A binder at this site on the flagellar secretion chaperone FliS, from Alcaligenaceae, faces mixed chemistry. Helices present leucine and methionine side chains alongside aspartates and arginines, next to a largely polar loop. Covering nonpolar surface is generally favorable, but polar groups stripped of water need new partners.

The target sequence is: MQGFGSFGARAYASVGVETKVTSSNPHALVLMLFDGALDSVQRALVCLEEKDIPGKAKAIVRADRIISEGLRASLDPSTGGQLAERLEALYDYMSRRLVVANAGNDPDALLEVQKLLRELRGAWAEISPTAQAA

The starting binder is a nanobody, numbered sequentially rather than by an antibody scheme: QVQLQESGGGLVQAGGSLRLSCAASGNISSIPILGWYRQAPGKEREFVAAINREGSTIYADSVKGRFTISRDNAKNTVYLQMNSLKPEDTAVYYCASNFGDYWGQGTQVTVSS

Backbone model:
């Protein structure tokens, strides 16, 4: 995984970790970033149902931080090329949808981001461990 | 809502081993990420290890190869096996969920030279 230099340290900054994490398992780190973002989006949906607007806002900000600072920062253009560019655009789109959801208390925008994160996580989980562990 | 409680800390000589446990009051199978952090006196809290639902793990550089995180969903418990302990591992160790959404109260680990 030599194309992932200081990948782990940058990725974990978005979740309040200041210790450098050597990315001997960058596949697992990216999966955990997807899981963290998904958990935050789910919490925002629950907060909306409960009419907890401050909690919803905090959860959306956390999801956006994980996407914008963790997942986006984990992209390596030297090894990703067009895929990295497409992922960056998709992360940017999800961040914009989170802003819409926050401003309008819009569960549909949250559900859209949730669906995209699930699809991306599933594709990521399938690509790296299957190729190596098979 | 999950409440976390650490145990297993104590005093150990350099080169020794210790196993920390983190018991959860809620169902940890619904928590995607569980992890350990530590804070030495006068220093910032630092990441130690994390494990996801599927058992994939990540470690800080300073502990890789010496520490092992595991989870037992049936017992609602996360473990940190710490081997080859060094004086710089001395810290309060905290169990945390989802990168710090829920924290335990911490358990002291002291490694004497």
């Amino acid at each position: 995984m030599q194309g992932f230099g200081s990948f782990g340290a940058r990725a974990y900054a978005s979740v309040g970790v200041e210790t450098k994490v050597t990315s001997s398992n960058p596949h697992a780190l990216v999966l955990m970033l997807f899981d963290g973002a998904l958990d935050s989006v789910q919490r925002a949906l629950v907060c909306l149902e409960e009419k907890d607007i401050p909690g919803k806002a905090k959860a959306i900000v956390r999801a956006d931080r994980i996407i914008s600072e963790g997942l986006r920062a984990s992209l390596d253009p030297s090894t990703g090329g067009q895929l990295a560019e497409r992922l960056e655009a998709l992360y940017d789109y999800m961040s914009r949808r989170l802003v819409v959801a926050n401003a309008g208390n819009d569960p549909d925008a949250l559900l859209e981001v949730q669906k995209l994160l699930r699809e991306l996580r599933g594709a990521w989980a399938e690509i790296s461990p299957t190729a190596q562990a098979a | 809502q999950v409440q976390l409680q650490e145990s297993g800390g104590g005093l150990v000589q350099a080169g020794g081993s210790l196993r920390l446990s983190c018991a959860a009051s809620g169902n940890i199978s619904s928590i995607p990420i569980l992890g350990w952090y530590r804070q030495a006196p006068g220093k910032e809290r630092e990441f130690v290890a994390a494990i996801n639902r599927e058992g994939s793990t990540i470690y800080a550089d300073s502990v890789k190869g010496r520490f092992t995180i595991s989870r037992d969903n049936a017992k609602n418990t996360v473990y940190l096996q710490m081997n080859s302990l060094k004086p710089e591992d001395t810290a309060v160790y905290y169990c945390a969920s989802n990168f710090g959404d829920y924290w335990g109260q911490g358990t002291q680990v002291t490694v004497s030279s």

All structures and effects on binding here are computed, not measured. At the start, binder residues I33, A50, N52, I58 and F99 gather around target M32, while the framework's F47 and D61 meet the target loop. Each variant is made from the running best and compared with it.

With I31F/I58L/F99W, the binder is predicted to grip the target better. In CDR3, W99 gives up target Y12 but adds L29 and L33, and hydrogen-bonds to the M32 backbone, which a phenylalanine side chain cannot do. In CDR2, L58 trades target Y12 and A28 for S23 and N25, while CDR1 position 31 still has no steady partner. The swaps are carried forward together.

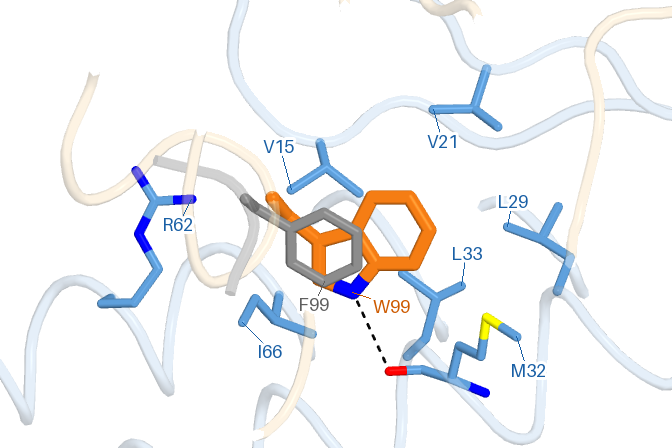
F99W near target L29, M32 and L33, with the old side chain gray, the new one orange and target residues blue. These views use one predicted model apiece and draw its polar contacts as dashes; the discussion ignores those that don't recur across predictions.

Under G100P, predicted affinity moves sharply downward. G100 in CDR3 only grazes target R62, and proline finds no lasting contact, while binder N98 loses its hold on target G36 and S40. Proline's restricted backbone probably disturbs the loop shape that positions N98.

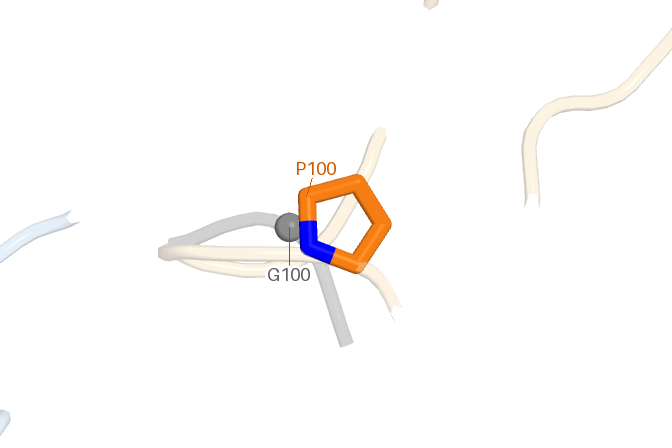
G100P, with the old binder laid onto the new pose and no target residue close enough to draw.

Carrying I33V/R53Y/S56L/Y102D, the binder is improved in modelled binding and becomes the running best. In CDR2, S56 only brushes target M32, whereas leucine lies against the nonpolar A28, L31 and M32. In CDR3, D102 turns a hydrogen bond with target R43 into a salt bridge. V33 in CDR1 keeps target M32 but releases D35, and binder position 53 remains unengaged. L56 and D102 are plausible contributors, though neither is tested alone.

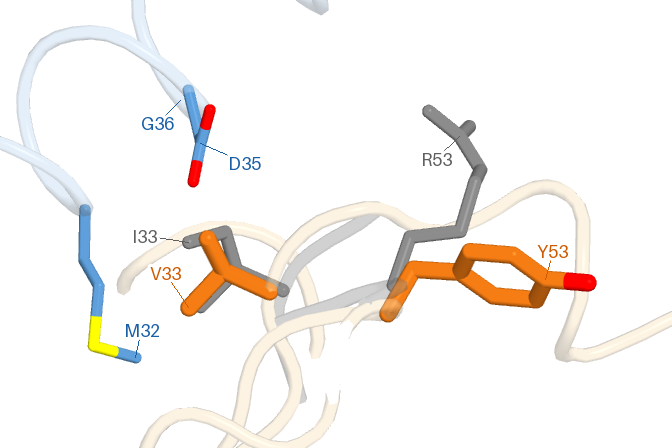
I33V/R53Y with target M32, D35 and G36.

With W99F, the binder is expected to grip the target worse. Phenylalanine still meets target V15, M32 and L33 and picks up V17, but loses V21, L29 and the hydrogen bond to the M32 backbone. This reversal isolates the tryptophan, whose advantage likely comes from its broader ring and its NH donor.

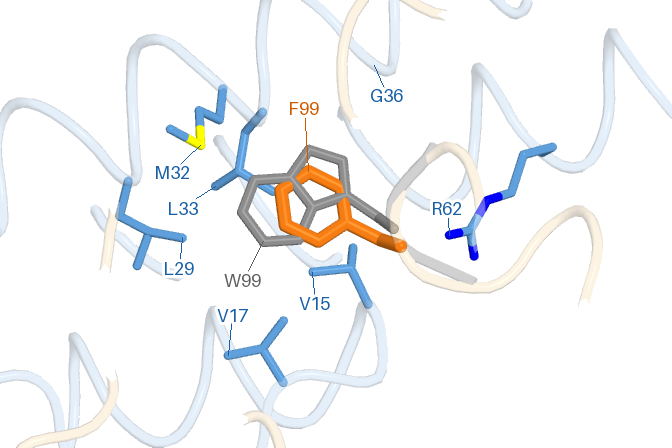
W99F among target V15, V17, L29, M32 and L33.

Under N52Y/W99N/G100Y, computed affinity falls steeply. No reliable pose emerges, so the new contacts are unknown. The swaps remove both the large ring at binder position 99 and the CDR2 asparagine that hydrogen-bonds to target D35, and put bulk in place of a glycine. Any of these could be responsible.

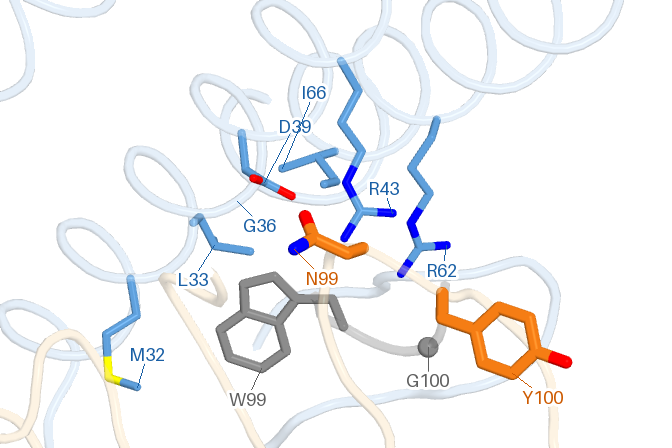
W99N/G100Y laid onto the earlier design's pose, near target M32, L33 and R62.

Carrying S30P/F31G/V33I/N98L, the binder is heavily impaired in predicted binding. Leucine cannot reproduce N98's hydrogen bonds to target D39, S40 and the G36 backbone, and rests on M32 instead. The binder shifts: P30 reaches target Q42, I33 regains target D35, G31 has no stable partner and P32 leaves target D39. The lost hydrogen bonds are a likely cause, although the new proline and glycine may also reshape CDR1.

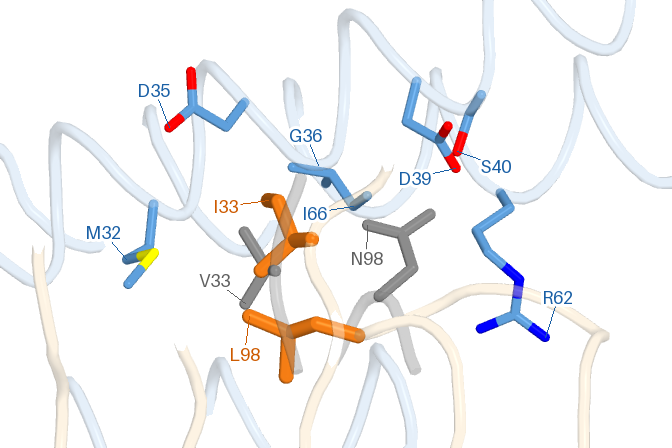
V33I/N98L with target M32, D35, G36, D39 and S40.

With S30H/N52V/L58Y, the modelled grip is far worse, and the binder cannot be placed with confidence. S30 has little contact to lose, but valine cannot make N52's hydrogen bond to target D35. Tyrosine may also be too large for the place L58 occupies against target S23, N25 and L29.

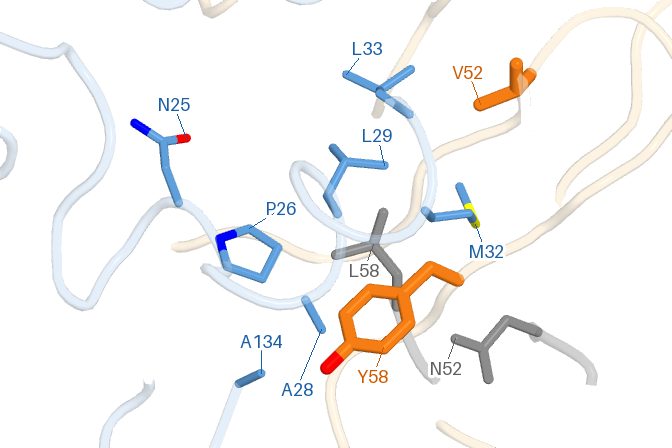
N52V/L58Y with target N25, A28, L29 and M32.

Under V33W/T57V/D101Q, expected affinity drops a long way, and the pose is uncertain. Tryptophan may crowd the spot where V33 meets target M32, and neutral glutamine cannot keep D101's salt bridge to target R43. T57 in CDR2 only skims target A28. The separate effects cannot be resolved.

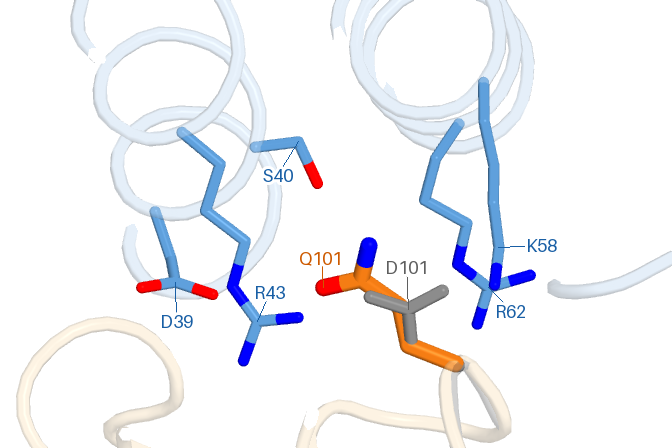
D101Q laid onto the earlier design's pose, near target R43, K58 and R62.

Carrying N27Y, the binder is improved in predicted binding, and the swap is kept. N27 in CDR1 has no steady contact, whereas tyrosine lies against target R43. Aromatic rings pair well with arginine's flat guanidinium group and aliphatic stem, so the gain plausibly comes from extending the interface edge. Binder R45 also gains a hydrogen bond to target T19, and W99 reaches target V17.

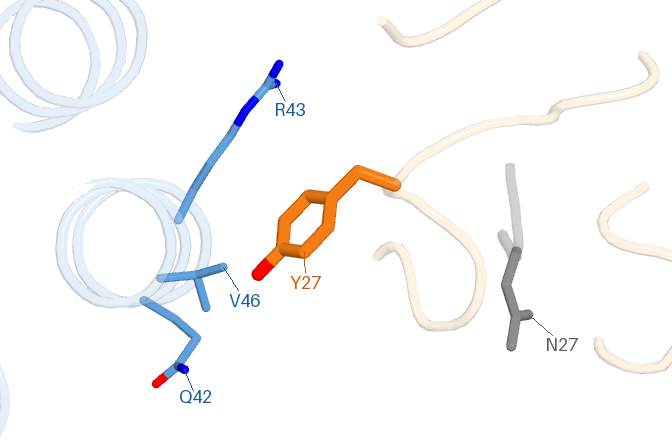
N27Y near target Q42, R43 and V46, with the old binder laid onto the new pose.

With A50G/N52D/L58Y/Y59H, the binder is predicted to grip far worse. These CDR2 swaps yield no trustworthy pose. Aspartate would put a negative charge beside target D35, where N52 makes a hydrogen bond, and tyrosine again adds bulk at binder position 58. A50 hardly meets target M32 and Y59 holds target S23 through its backbone, so those swaps are less obvious suspects.

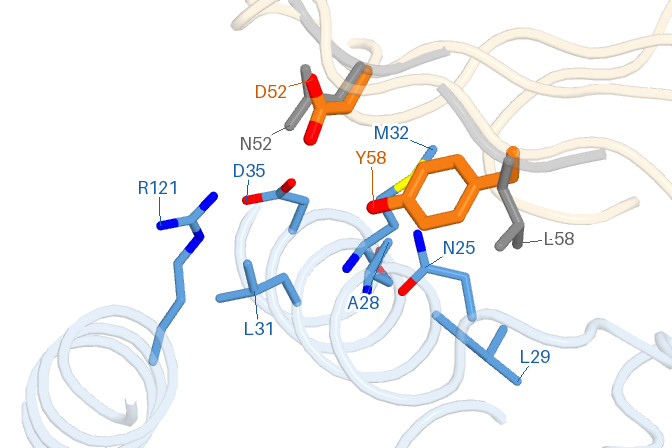
N52D/L58Y laid onto the earlier design's pose, near target N25, L29, M32 and D35.

Under A50K/N52G/L56I/G100S, modelled affinity moves far downward. K50 gains a salt bridge to target E18 and a hydrogen bond to Y12, and binder I56 keeps the leucine's partners. However, G52 loses the hydrogen bond to target D35, S100 merely brushes target V17, and the pose shifts, breaking framework contacts with target T19. The new polar pairs apparently do not repay what is disturbed.

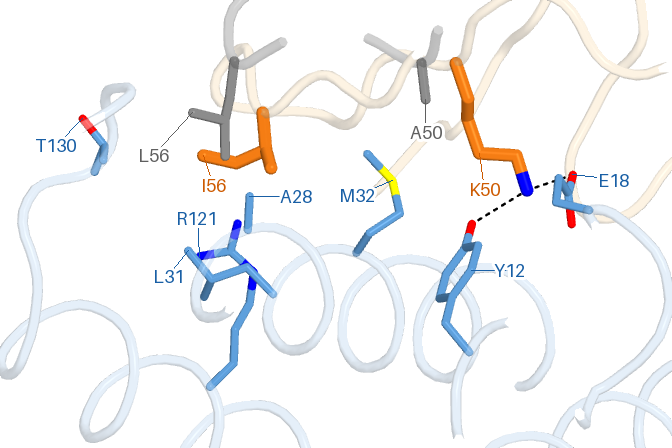
A50K/L56I with target Y12, E18, A28, L31 and M32.

Carrying P32R, the binder is essentially unchanged in computed binding, and the running best stands. P32 in CDR1 rests on target D39. Arginine adds target L38 and a salt bridge to D35, but approaches the like-charged R121, while binder Y27 moves from target R43 to E50. Gains and losses seem to cancel.

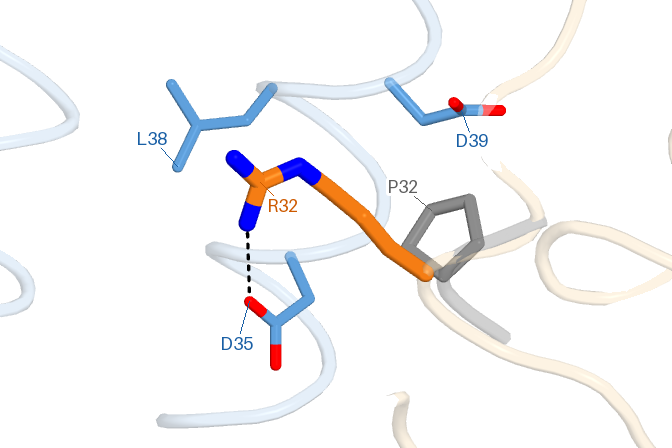
P32R beside target D35, L38 and D39.

With Y27E/N98Y/D101Y, the expected grip is much weaker, and no dependable pose is found. Glutamate removes the ring that lies on target R43, and D101Y removes a salt bridge to the same arginine. Tyrosine is also probably too bulky for N98's close approach to target G36 and S40.

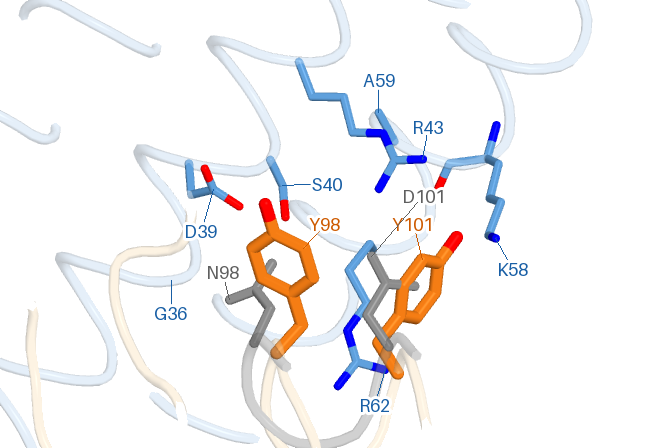
N98Y/D101Y laid onto the earlier design's pose, near target G36, S40, R43 and R62.

Under P32G, predicted affinity hardly moves, and the swap is not kept. Glycine gives up most of proline's contact with target D39, while binder D101 gains a salt bridge to target K58. Together with P32R, this suggests that the interface depends little on this side chain.

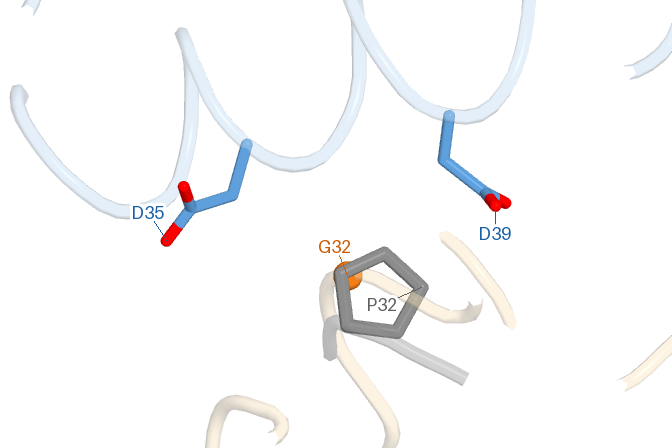
P32G beside target D35 and D39.

Carrying Y59F, the binder is about level with the running best in modelled binding, and tyrosine stays. This CDR2 residue hydrogen-bonds to target S23 through its backbone, which phenylalanine does too. Binder R45 loses its bond to target T19, and D102 its salt bridge to target R43, without evident cost.

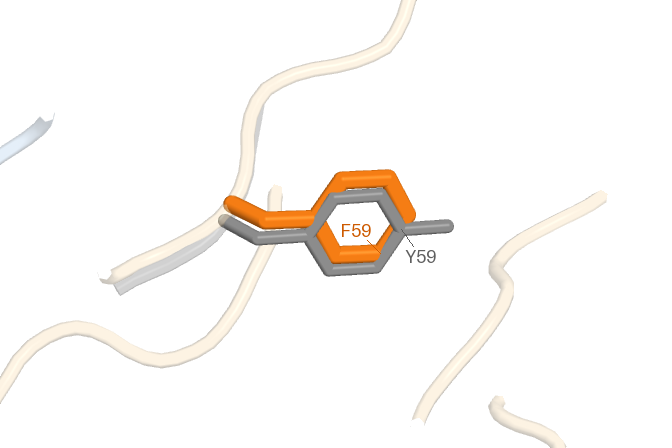
Y59F, with no target residue close enough to draw.

With A50W, the binder is predicted to grip the target far worse. Alanine scarcely reaches target M32, while tryptophan contacts V21, L29 and M32. Binder W99 already covers those residues, and N98 now loses its contact and hydrogen bond with target G36. The added ring probably crowds an occupied patch and unsettles CDR3.

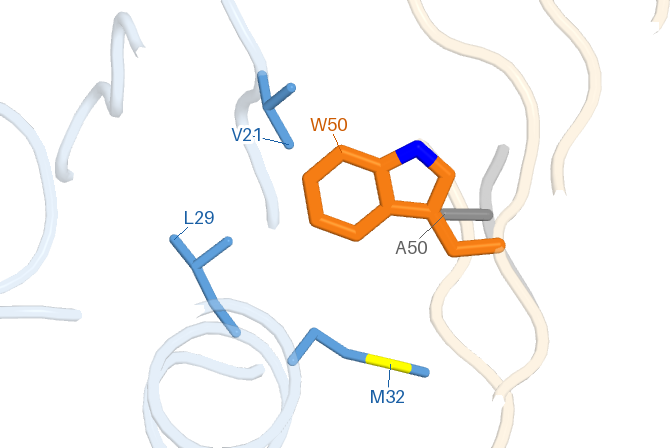
A50W against target V21, L29 and M32.

Under P32H/W99S/G100H, computed affinity falls greatly, leaving no credible pose. Serine cannot replace tryptophan's nonpolar coverage of target V17, V21, L29, M32 and L33, and histidine takes away glycine's backbone freedom. Since binder position 32 tolerates other swaps, the CDR3 changes are the likelier causes.

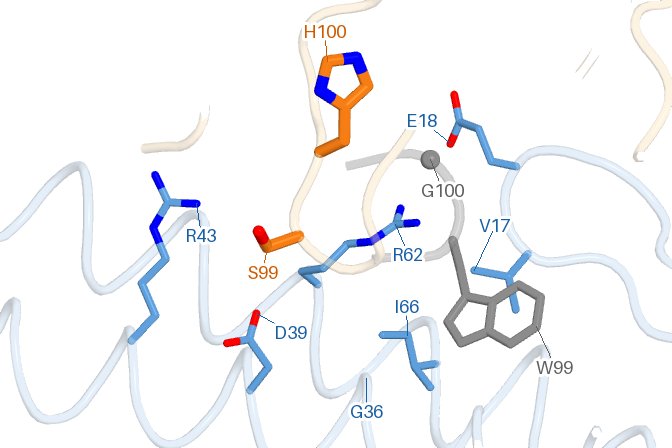
W99S/G100H laid onto the earlier design's pose, near target V17, E18, G36 and R62.

The overall best design carries N27Y/I31F/I33V/R53Y/S56L/I58L/F99W/Y102D. It is predicted to bind far better than the start, with a confidently modelled interface.

Its sequence is: QVQLQESGGGLVQAGGSLRLSCAASGYISSFPVLGWYRQAPGKEREFVAAINYEGLTLYADSVKGRFTISRDNAKNTVYLQMNSLKPEDTAVYYCASNWGDDWGQGTQVTVSS

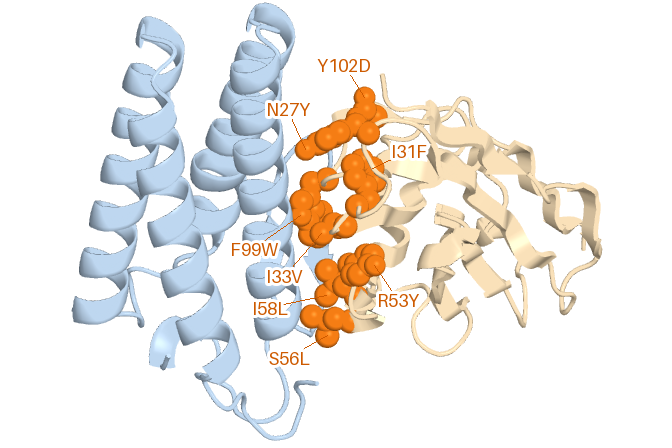
The final complex, with the target pale blue, the binder pale orange and side chains that differ from the start as orange spheres.

The predictions favor a binder that covers the nonpolar patch around target L29, M32 and L33 with tryptophan at position 99, flanked by aliphatic side chains at 33, 56 and 58. Around this core they favor small polar groups, with N52 bonding to target D35 and N98 to target G36 and S40. At the basic edge, they favor Y27 against target R43 and the acidic D101 and D102 near target R43 and K58. Of the retained swaps, only F99W and N27Y are isolated; the case for the others, and for N52, N98 and D101, rests on contacts and combined swaps.

Binder position 32 accepts arginine or glycine, and 59 accepts phenylalanine, without predicted gain. The predictions disfavor tryptophan at 50 and proline at 100, so alanine and glycine are the safer choices there. Less certainly, they also disfavor a small polar residue at 99, large aromatics at 33 or 58, and replacing the asparagine at 52 or 98.